User: The target is a glyoxalase/bleomycin resistance/extradiol dioxygenase family protein from Undibacterium.

Target sequence: MHQQIFITLPAKDLARTKAFWQALGYGLDPKFSGDNAVSVILGEHIRLMLANEETFMHFSHKVVCDTSQALEVLHALSFDSREHVDALIAKARAAGAVVPDEAEDHGFMYAQGFYDPDGHGWNCCAWSTPADC

Starting minibinder: SEPMVFKNEIEQNGAIILALQLWKFELADIEIKSSGEDLAKKEAENEAKKQALLAEIEEDYKASQ

The predicted pose of the binder on its target:
């Protein structure tokens, strides 16, 4: 059982992507941020590190995926309610995210996704009890 | 800046991971942009920043207990 997750994603323009996550209302962690990497607090045990593309490719010895043409992963974030999902999607849209689809209401679960400025996919999901279906 | 507050060892371990990740990306930038004597100097400075941050994490963890 893992206690924490640390996700690192490349950013084409680190300042732009930093501003995007701030606009969504997420805190930055300046103690673990610098000119080439920014730490974003997604949850108590969930951290996102944004790194400029050049250092990411140097560190990994790999090329970065062209997200204008391809998508390799989708992330999902859990929310306490469908209202919290809608609030985040509204902030993401106002901050310039691509929101390609309408929200999906499956009764037991409510979801809508966005692509961040670097083309990375994020699904926002809220669960409800069977009584709420 | 304000001292870090750690509720438990899990949070301390997380801070250590973040410190090492930050150090790695700063090191990559140094390796891309620098060579020769300048590279060695910047590597040493970056190593010192890492050690200082790790020490701060340890101190703040102790103070949180």
């Amino acid at each position: 059982m893992h206690q924490q997750i640390f996700i690192t994603l490349p950013a084409k323009d680190l300042a732009r992507t930093k501003a995007f996550w701030q606009a969504l209302g997420y805190g930055l962690d300046p103690k673990f941020s610098g000119d080439n990497a920014v730490s974003v607090i997604l949850g108590e045990h969930i951290r996102l590190m944004l790194a400029n593309e050049e250092t990411f490719m140097h560190f990994s010895h790999k090329v970065v995926c062209d997200t204008s043409q391809a998508l390799e992963v989708l992330h999902a974030l859990s929310f306490d309610s469908r209202e919290h999902v809608d609030a985040l999607i509204a902030k993401a849209r106002a901050a310039g995210a691509v929101v390609p689809d309408e929200a999906e209401d499956h009764g037991f679960m409510y979801a809508q996704g966005f692509y961040d400025p670097d083309g990375h996919g994020w699904n926002c999901c809220a669960w409800s009890t069977p009584a709420d279906c | 800046s304000e001292p870090m507050v750690f509720k438990n060892e899990i949070e301390q371990n997380g801070a250590i991971i973040l410190a090492l990740q930050l150090w790695k990306f700063e090191l990559a930038d140094i390796e891309i942009k620098s060579s020769g004597e300048d590279l060695a100097k910047k590597e040493a400075e970056n190593e010192a920043k890492k050690q200082a941050l790790l020490a701060e994490i340890e101190e703040d963890y102790k103070a949180s207990q």

All structures and changes in binding here are predictions, not measurements.

Compare the binder's Q21E+E26N variant with the starting sequence: which is predicted to bind more tightly?

Advisor: Neither; they look equivalent, so the start remains the parent sequence. The shorter N26 still hydrogen-bonds to target N36 but gives up the bond to the target's D35 backbone, and binder D29 loses its bond to N36. E21, like the glutamine, only grazes target T8 and M49.

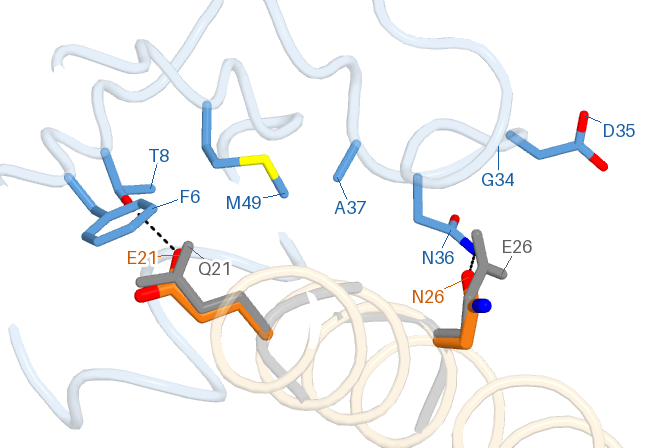
Q21E+E26N near target T8, D35, N36 and M49, with old side chains gray, new ones orange and target residues blue. Dashes in these pictures mark polar contacts in a single prediction; the description keeps to bonds found in a majority of the models.

User: Does L22A+E56I undermine the parent sequence's predicted binding?

Advisor: Yes, it does, and the candidate is dropped. Binder L22 rests against target F32 and S33, whereas alanine reaches only F32. Isoleucine at 56 cannot keep the salt bridge to target K31, and binder M4 and A15 also come away from F32. Either swap could be responsible.

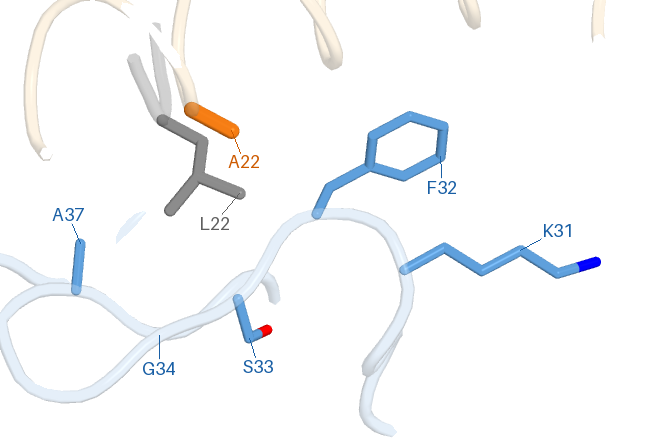
L22A beside target F32 and S33.

User: Quick check on I10L+D29A: predicted gain, loss, or wash?

Advisor: Gain, and this candidate becomes the parent sequence. L10 still lies against target Q3 and Q4, and A29 against target N36, though each position sheds a hydrogen bond. Elsewhere, binder Q21 and F25 settle onto target M49, and binder E26 onto target G34. The helix may seat better, but neither swap can be credited alone.

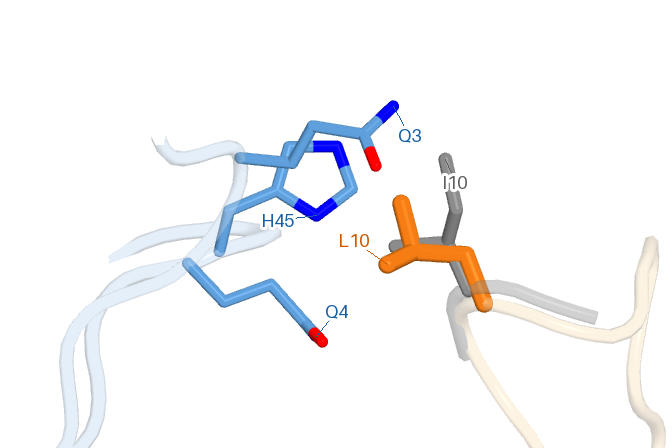
I10L beside target Q3, Q4 and H45.

User: Which direction does the modelled affinity move with L10A+L53F?

Advisor: Sharply downward, so the parent sequence stays. A10 makes a backbone hydrogen bond to target Q4 but lacks leucine's packing against Q3 and Q4. The larger F53 meets target K31 as well as F32, while binder E26 loses its hold on target G34 and D35. The new contacts apparently cannot make up for the lost ones.

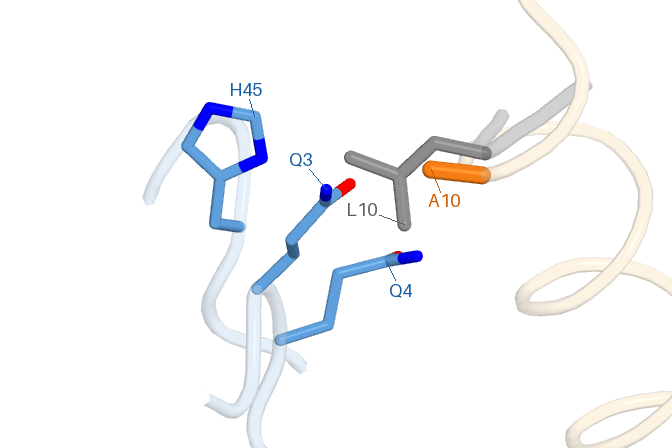
L10A with target Q3, Q4 and H45.

User: Would one expect G14L+I32A to bind less well than the parent sequence?

Advisor: Yes, far weaker binding is expected. L14 reaches target Q4, F6 and R47, where glycine makes little contact, but binder L18 loses F6. Farther along the helix, I32 covers target E54, T55 and H58, and alanine keeps only H58. Binder A28 also shifts from T55 and H58 to target F59. Crowding at 14 or lost packing at 32 could explain it.

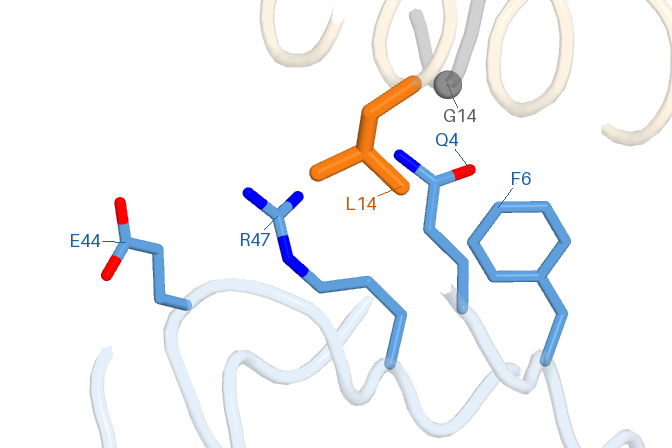
G14L among target Q4, F6, E44 and R47.

User: Between G14R+A29G and the parent sequence, which is computed to bind more tightly?

Advisor: The candidate, which becomes the new parent sequence. R14 lies along target F6 and R47 and hydrogen-bonds to the target's E44 backbone. Arginine offers a long nonpolar stem and a hydrogen-bonding tip, which may outweigh repulsion from the positive R47. G29 only brushes target N36 and T55, and its share in the gain is unknown.

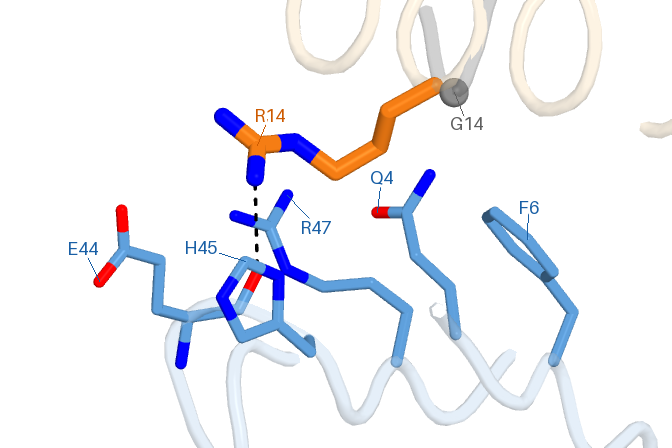
G14R among target F6, E44 and R47.

User: Does N13E+K24H undermine what the parent sequence does well in the predictions?

Advisor: No, it builds on it, and both swaps carry forward. Position 13 has no lasting target contact before or after, and H24 leans on target F59 as the lysine does. Binder L10 gains contact with target H45 and a backbone hydrogen bond to target Q4, but the swapped residues' own contacts don't explain the improvement.

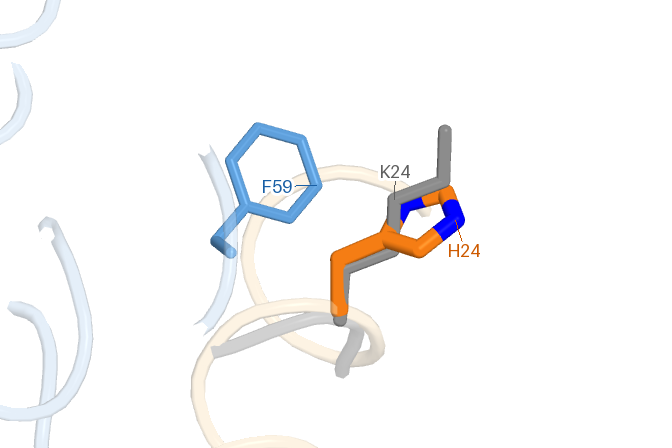
K24H next to target F59.

User: Is E11N+H24I a predicted gain, loss, or wash?

Advisor: A large loss, so neither swap is kept. In the parent sequence, E11 sits near the similarly charged target E44, and H24 touches target F59. Removing that repulsion sounds helpful, but the candidate has no reliably modelled binding position, so contacts cannot explain the result.

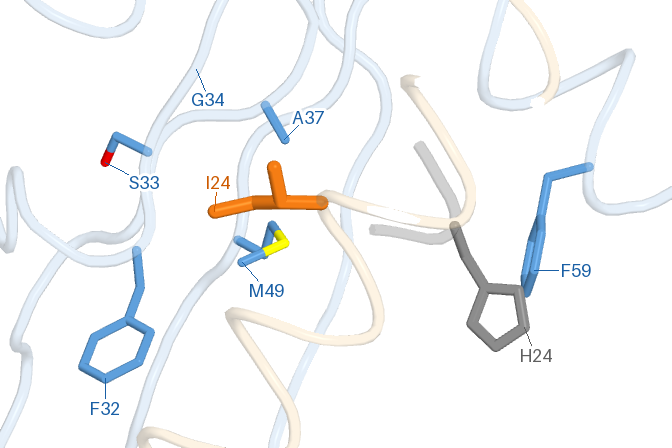
H24I overlaid on the parent's pose, with target F32, M49 and F59.

User: Which way does predicted affinity go with I17V+A19L?

Advisor: Steeply downward. In the parent sequence, I17 touches target F6 and A19 touches target F32. Valine shortens one side chain and leucine enlarges the other, which might spoil the fit to both rings. The candidate's placement is too uncertain to confirm that.

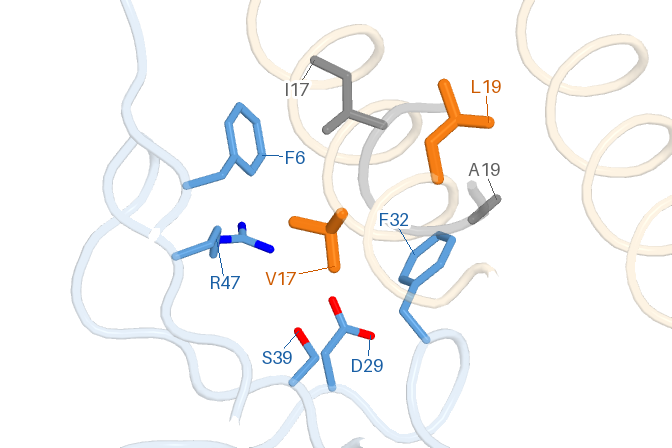
I17V+A19L superimposed on the parent's pose, near target F6 and F32.

User: Is A15W+L53E predicted to bind less well than the parent sequence?

Advisor: Yes, much weaker binding is predicted. Binder A15 and L53 both help enclose target F32. No dependable arrangement emerges for this candidate, but tryptophan may be too bulky there, and glutamate would bring a charge against a nonpolar ring.

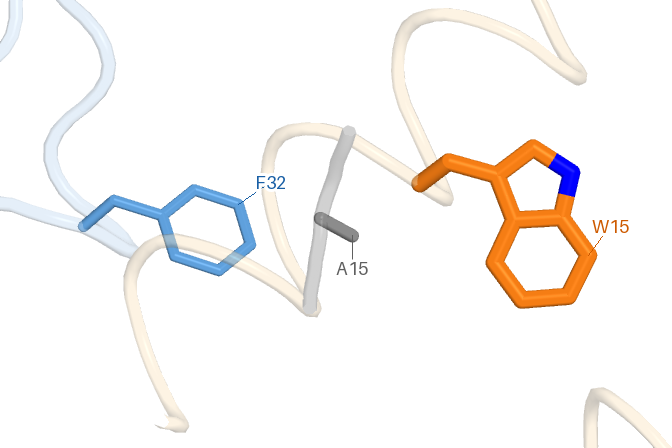
A15W laid onto the parent's pose beside target F32.

User: Compare R14N+L18A with the parent sequence: which has the tighter predicted binding?

Advisor: The parent sequence, by a wide margin. N14 hydrogen-bonds to target Q4 and R47 but loses arginine's bond to the target's E44 backbone. A18 touches target F32 and R47 but lacks leucine's reach to F6, and binder A15 and A19 lose F32. The new hydrogen bonds seem a poor trade for packing around the aromatic rings.

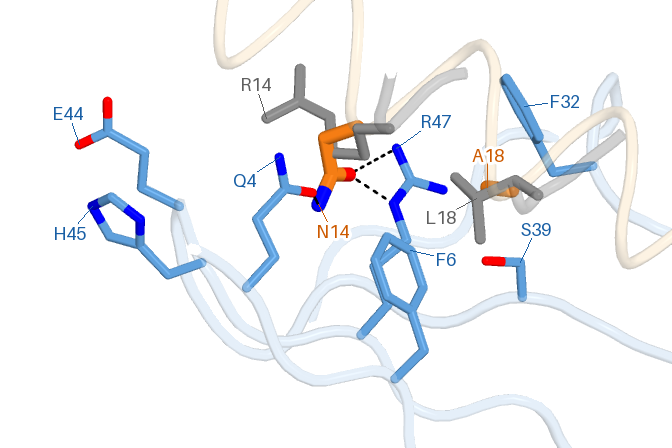
R14N+L18A among target Q4, F6, F32, E44 and R47.

User: Is S1G+K49E predicted to undermine the parent sequence's binding?

Advisor: Yes, severely. Glycine removes the side chain from binder S1, which hydrogen-bonds to target K31. K49E reverses a charge on the binder's second helix, at a position with no stable target contact. The candidate cannot be placed with confidence, and the old contacts hardly explain so large a drop.

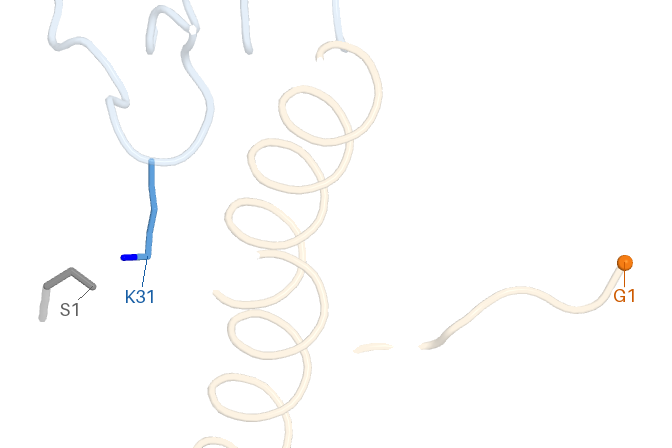
S1G overlaid on the parent's pose near target K31.

User: Quick check on A15Y+L22H: computed gain, loss, or wash?

Advisor: A heavy loss. In the parent sequence, both positions touch target F32, and L22 also meets target S33. A bulky tyrosine and a more polar histidine may disrupt that snug nonpolar setting, though the modelled complex is too uncertain to show how.

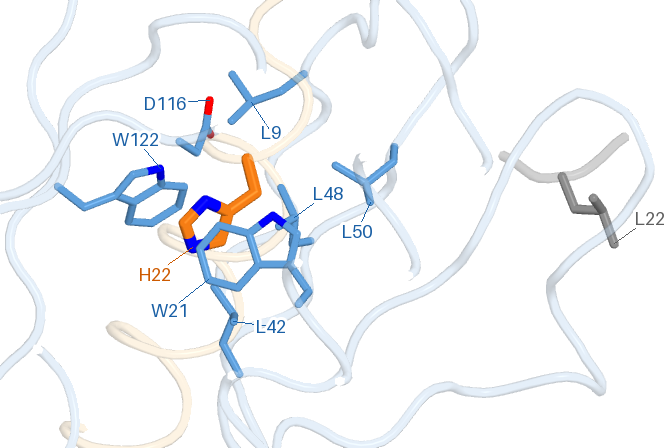
L22H laid onto the parent's pose, with target L9, W21, L42, L48 and L50.

User: Where does the expected affinity move with L10E+E26I?

Advisor: Far downward. Binder L10 nestles against target Q3, Q4 and H45, while binder E26 hydrogen-bonds to the target loop at D35 and N36. The candidate puts a charge at a packing position and removes a hydrogen-bonding side chain. Either could hurt, but there is no trustworthy structure to check.

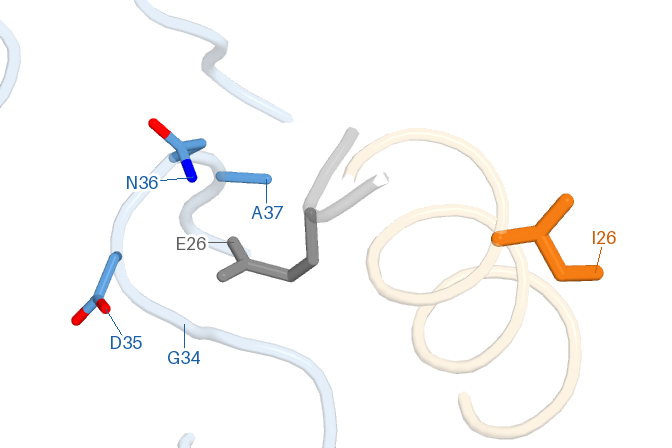
E26I superimposed on the parent's pose by target G34, D35 and N36.

User: Would one expect R14G+Q21M to bind less well than the parent sequence?

Advisor: Yes, much poorer binding is expected, with no clear bound position. Glycine removes the arginine that reaches target F6, E44 and R47, and methionine replaces the glutamine lying on target M49. Earlier parents do have a modelled interface with G14, so that reversal may not be the whole story.

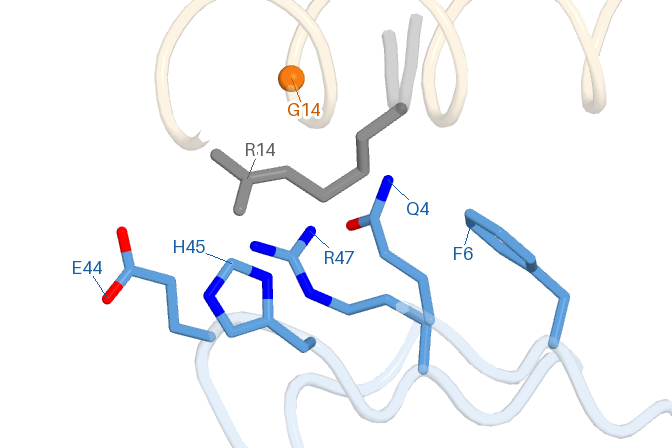
R14G overlaid on the parent's pose among target F6, E44 and R47.

User: Which is predicted to hold the target more tightly, E11R+A15R or the parent sequence?

Advisor: The parent sequence, by far. R11 could in principle turn repulsion from target E44 into attraction, but R15 puts a long, charged side chain where alanine fits against target F32. The candidate's placement is unreliable. Every candidate enlarging A15 so far fares badly, which suggests limited room, although each carries a second swap.

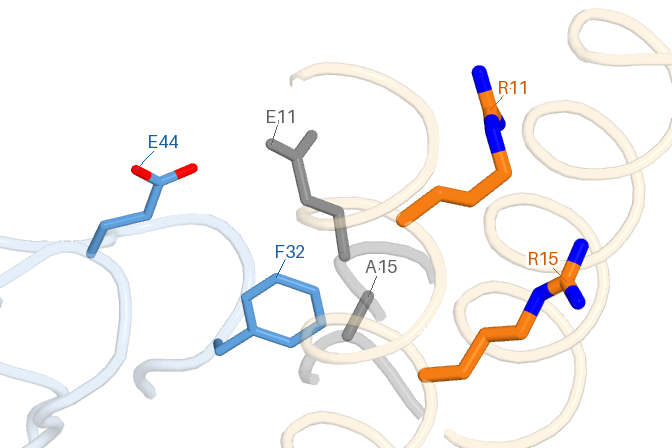
E11R+A15R laid onto the parent's pose near target F32 and E44.

User: Does L10M+E31Q undermine the parent sequence's modelled binding?

Advisor: Yes, greatly. Methionine is more flexible than the leucine resting on target Q3, Q4 and H45, and glutamine removes the charge from binder E31, which hydrogen-bonds to target H58. Both swaps look mild, and without a credible bound structure the size of the loss is unexplained.

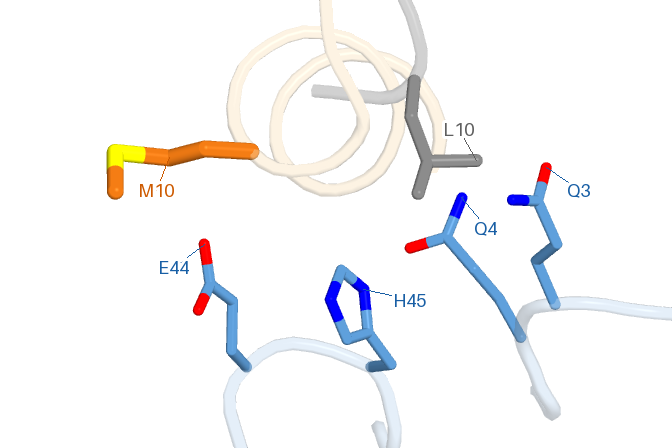
L10M superimposed on the parent's pose beside target Q3, Q4 and H45.

User: And F25Y+E56D: predicted gain, loss, or wash?

Advisor: A wash, so the parent sequence stands. Y25 fills the same target pocket as phenylalanine, formed by T8, A37, M49, A51, T55, F56 and F59. The shorter D56 loses the salt bridge to target K31, while binder E2 gains a backbone hydrogen bond to that lysine. Binder K7 also loses its bridge to target E44, suggesting that neither bridge is essential.

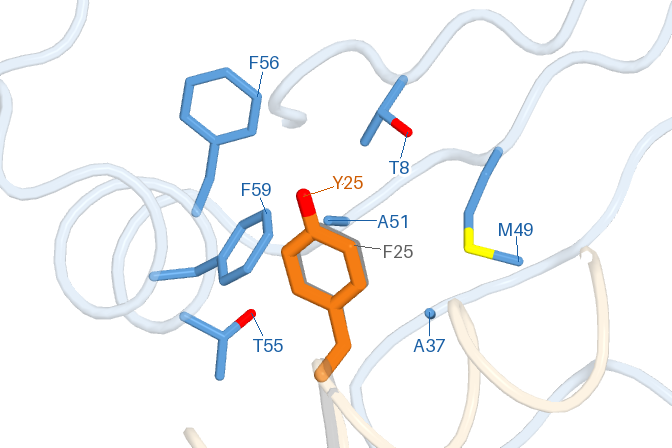
F25Y among target T8, M49, F56 and F59.

User: Which design is best overall?

Advisor: The one combining I10L+N13E+G14R+K24H+D29G, which is predicted to bind far better than the start.

Its sequence is: SEPMVFKNELEQERAIILALQLWHFELAGIEIKSSGEDLAKKEAENEAKKQALLAEIEEDYKASQ

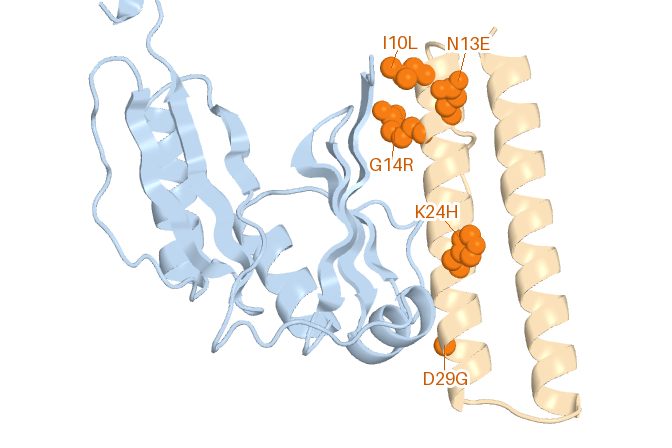
The whole final complex, with the target pale blue, the binder pale orange and side chains that differ from the start as orange spheres.

User: What does this target want from a binder?

Advisor: The predictions favor a helix that fits closely around the target's aromatic residues, though the paired swaps make each position's preference an inference. Target F32 is enclosed by the binder's small A15 and A19 and nonpolar M4, L18, L22, L53 and I57. Binder I17 and L18 cover target F6, and phenylalanine or tyrosine at binder position 25 fills the pocket by target M49 and F56.

Around that core, the favored binder has leucine at 10 against target Q3 and Q4, arginine at 14 reaching the target's E44 backbone, and a hydrogen-bonding glutamate or asparagine at 26 for target N36. Binder H24, E31 and I32 meet the target helix spanning E54 to F59. Glutamate at 13 and a small residue at 29 accompany gains despite making little or no contact.

The predictions argue against adding bulk or charge around target F32, trimming binder positions 10, 14, 17, 18, 22 or 32, and making 26 nonpolar. They favor preserving close packing over preserving the salt bridges at the interface's edge.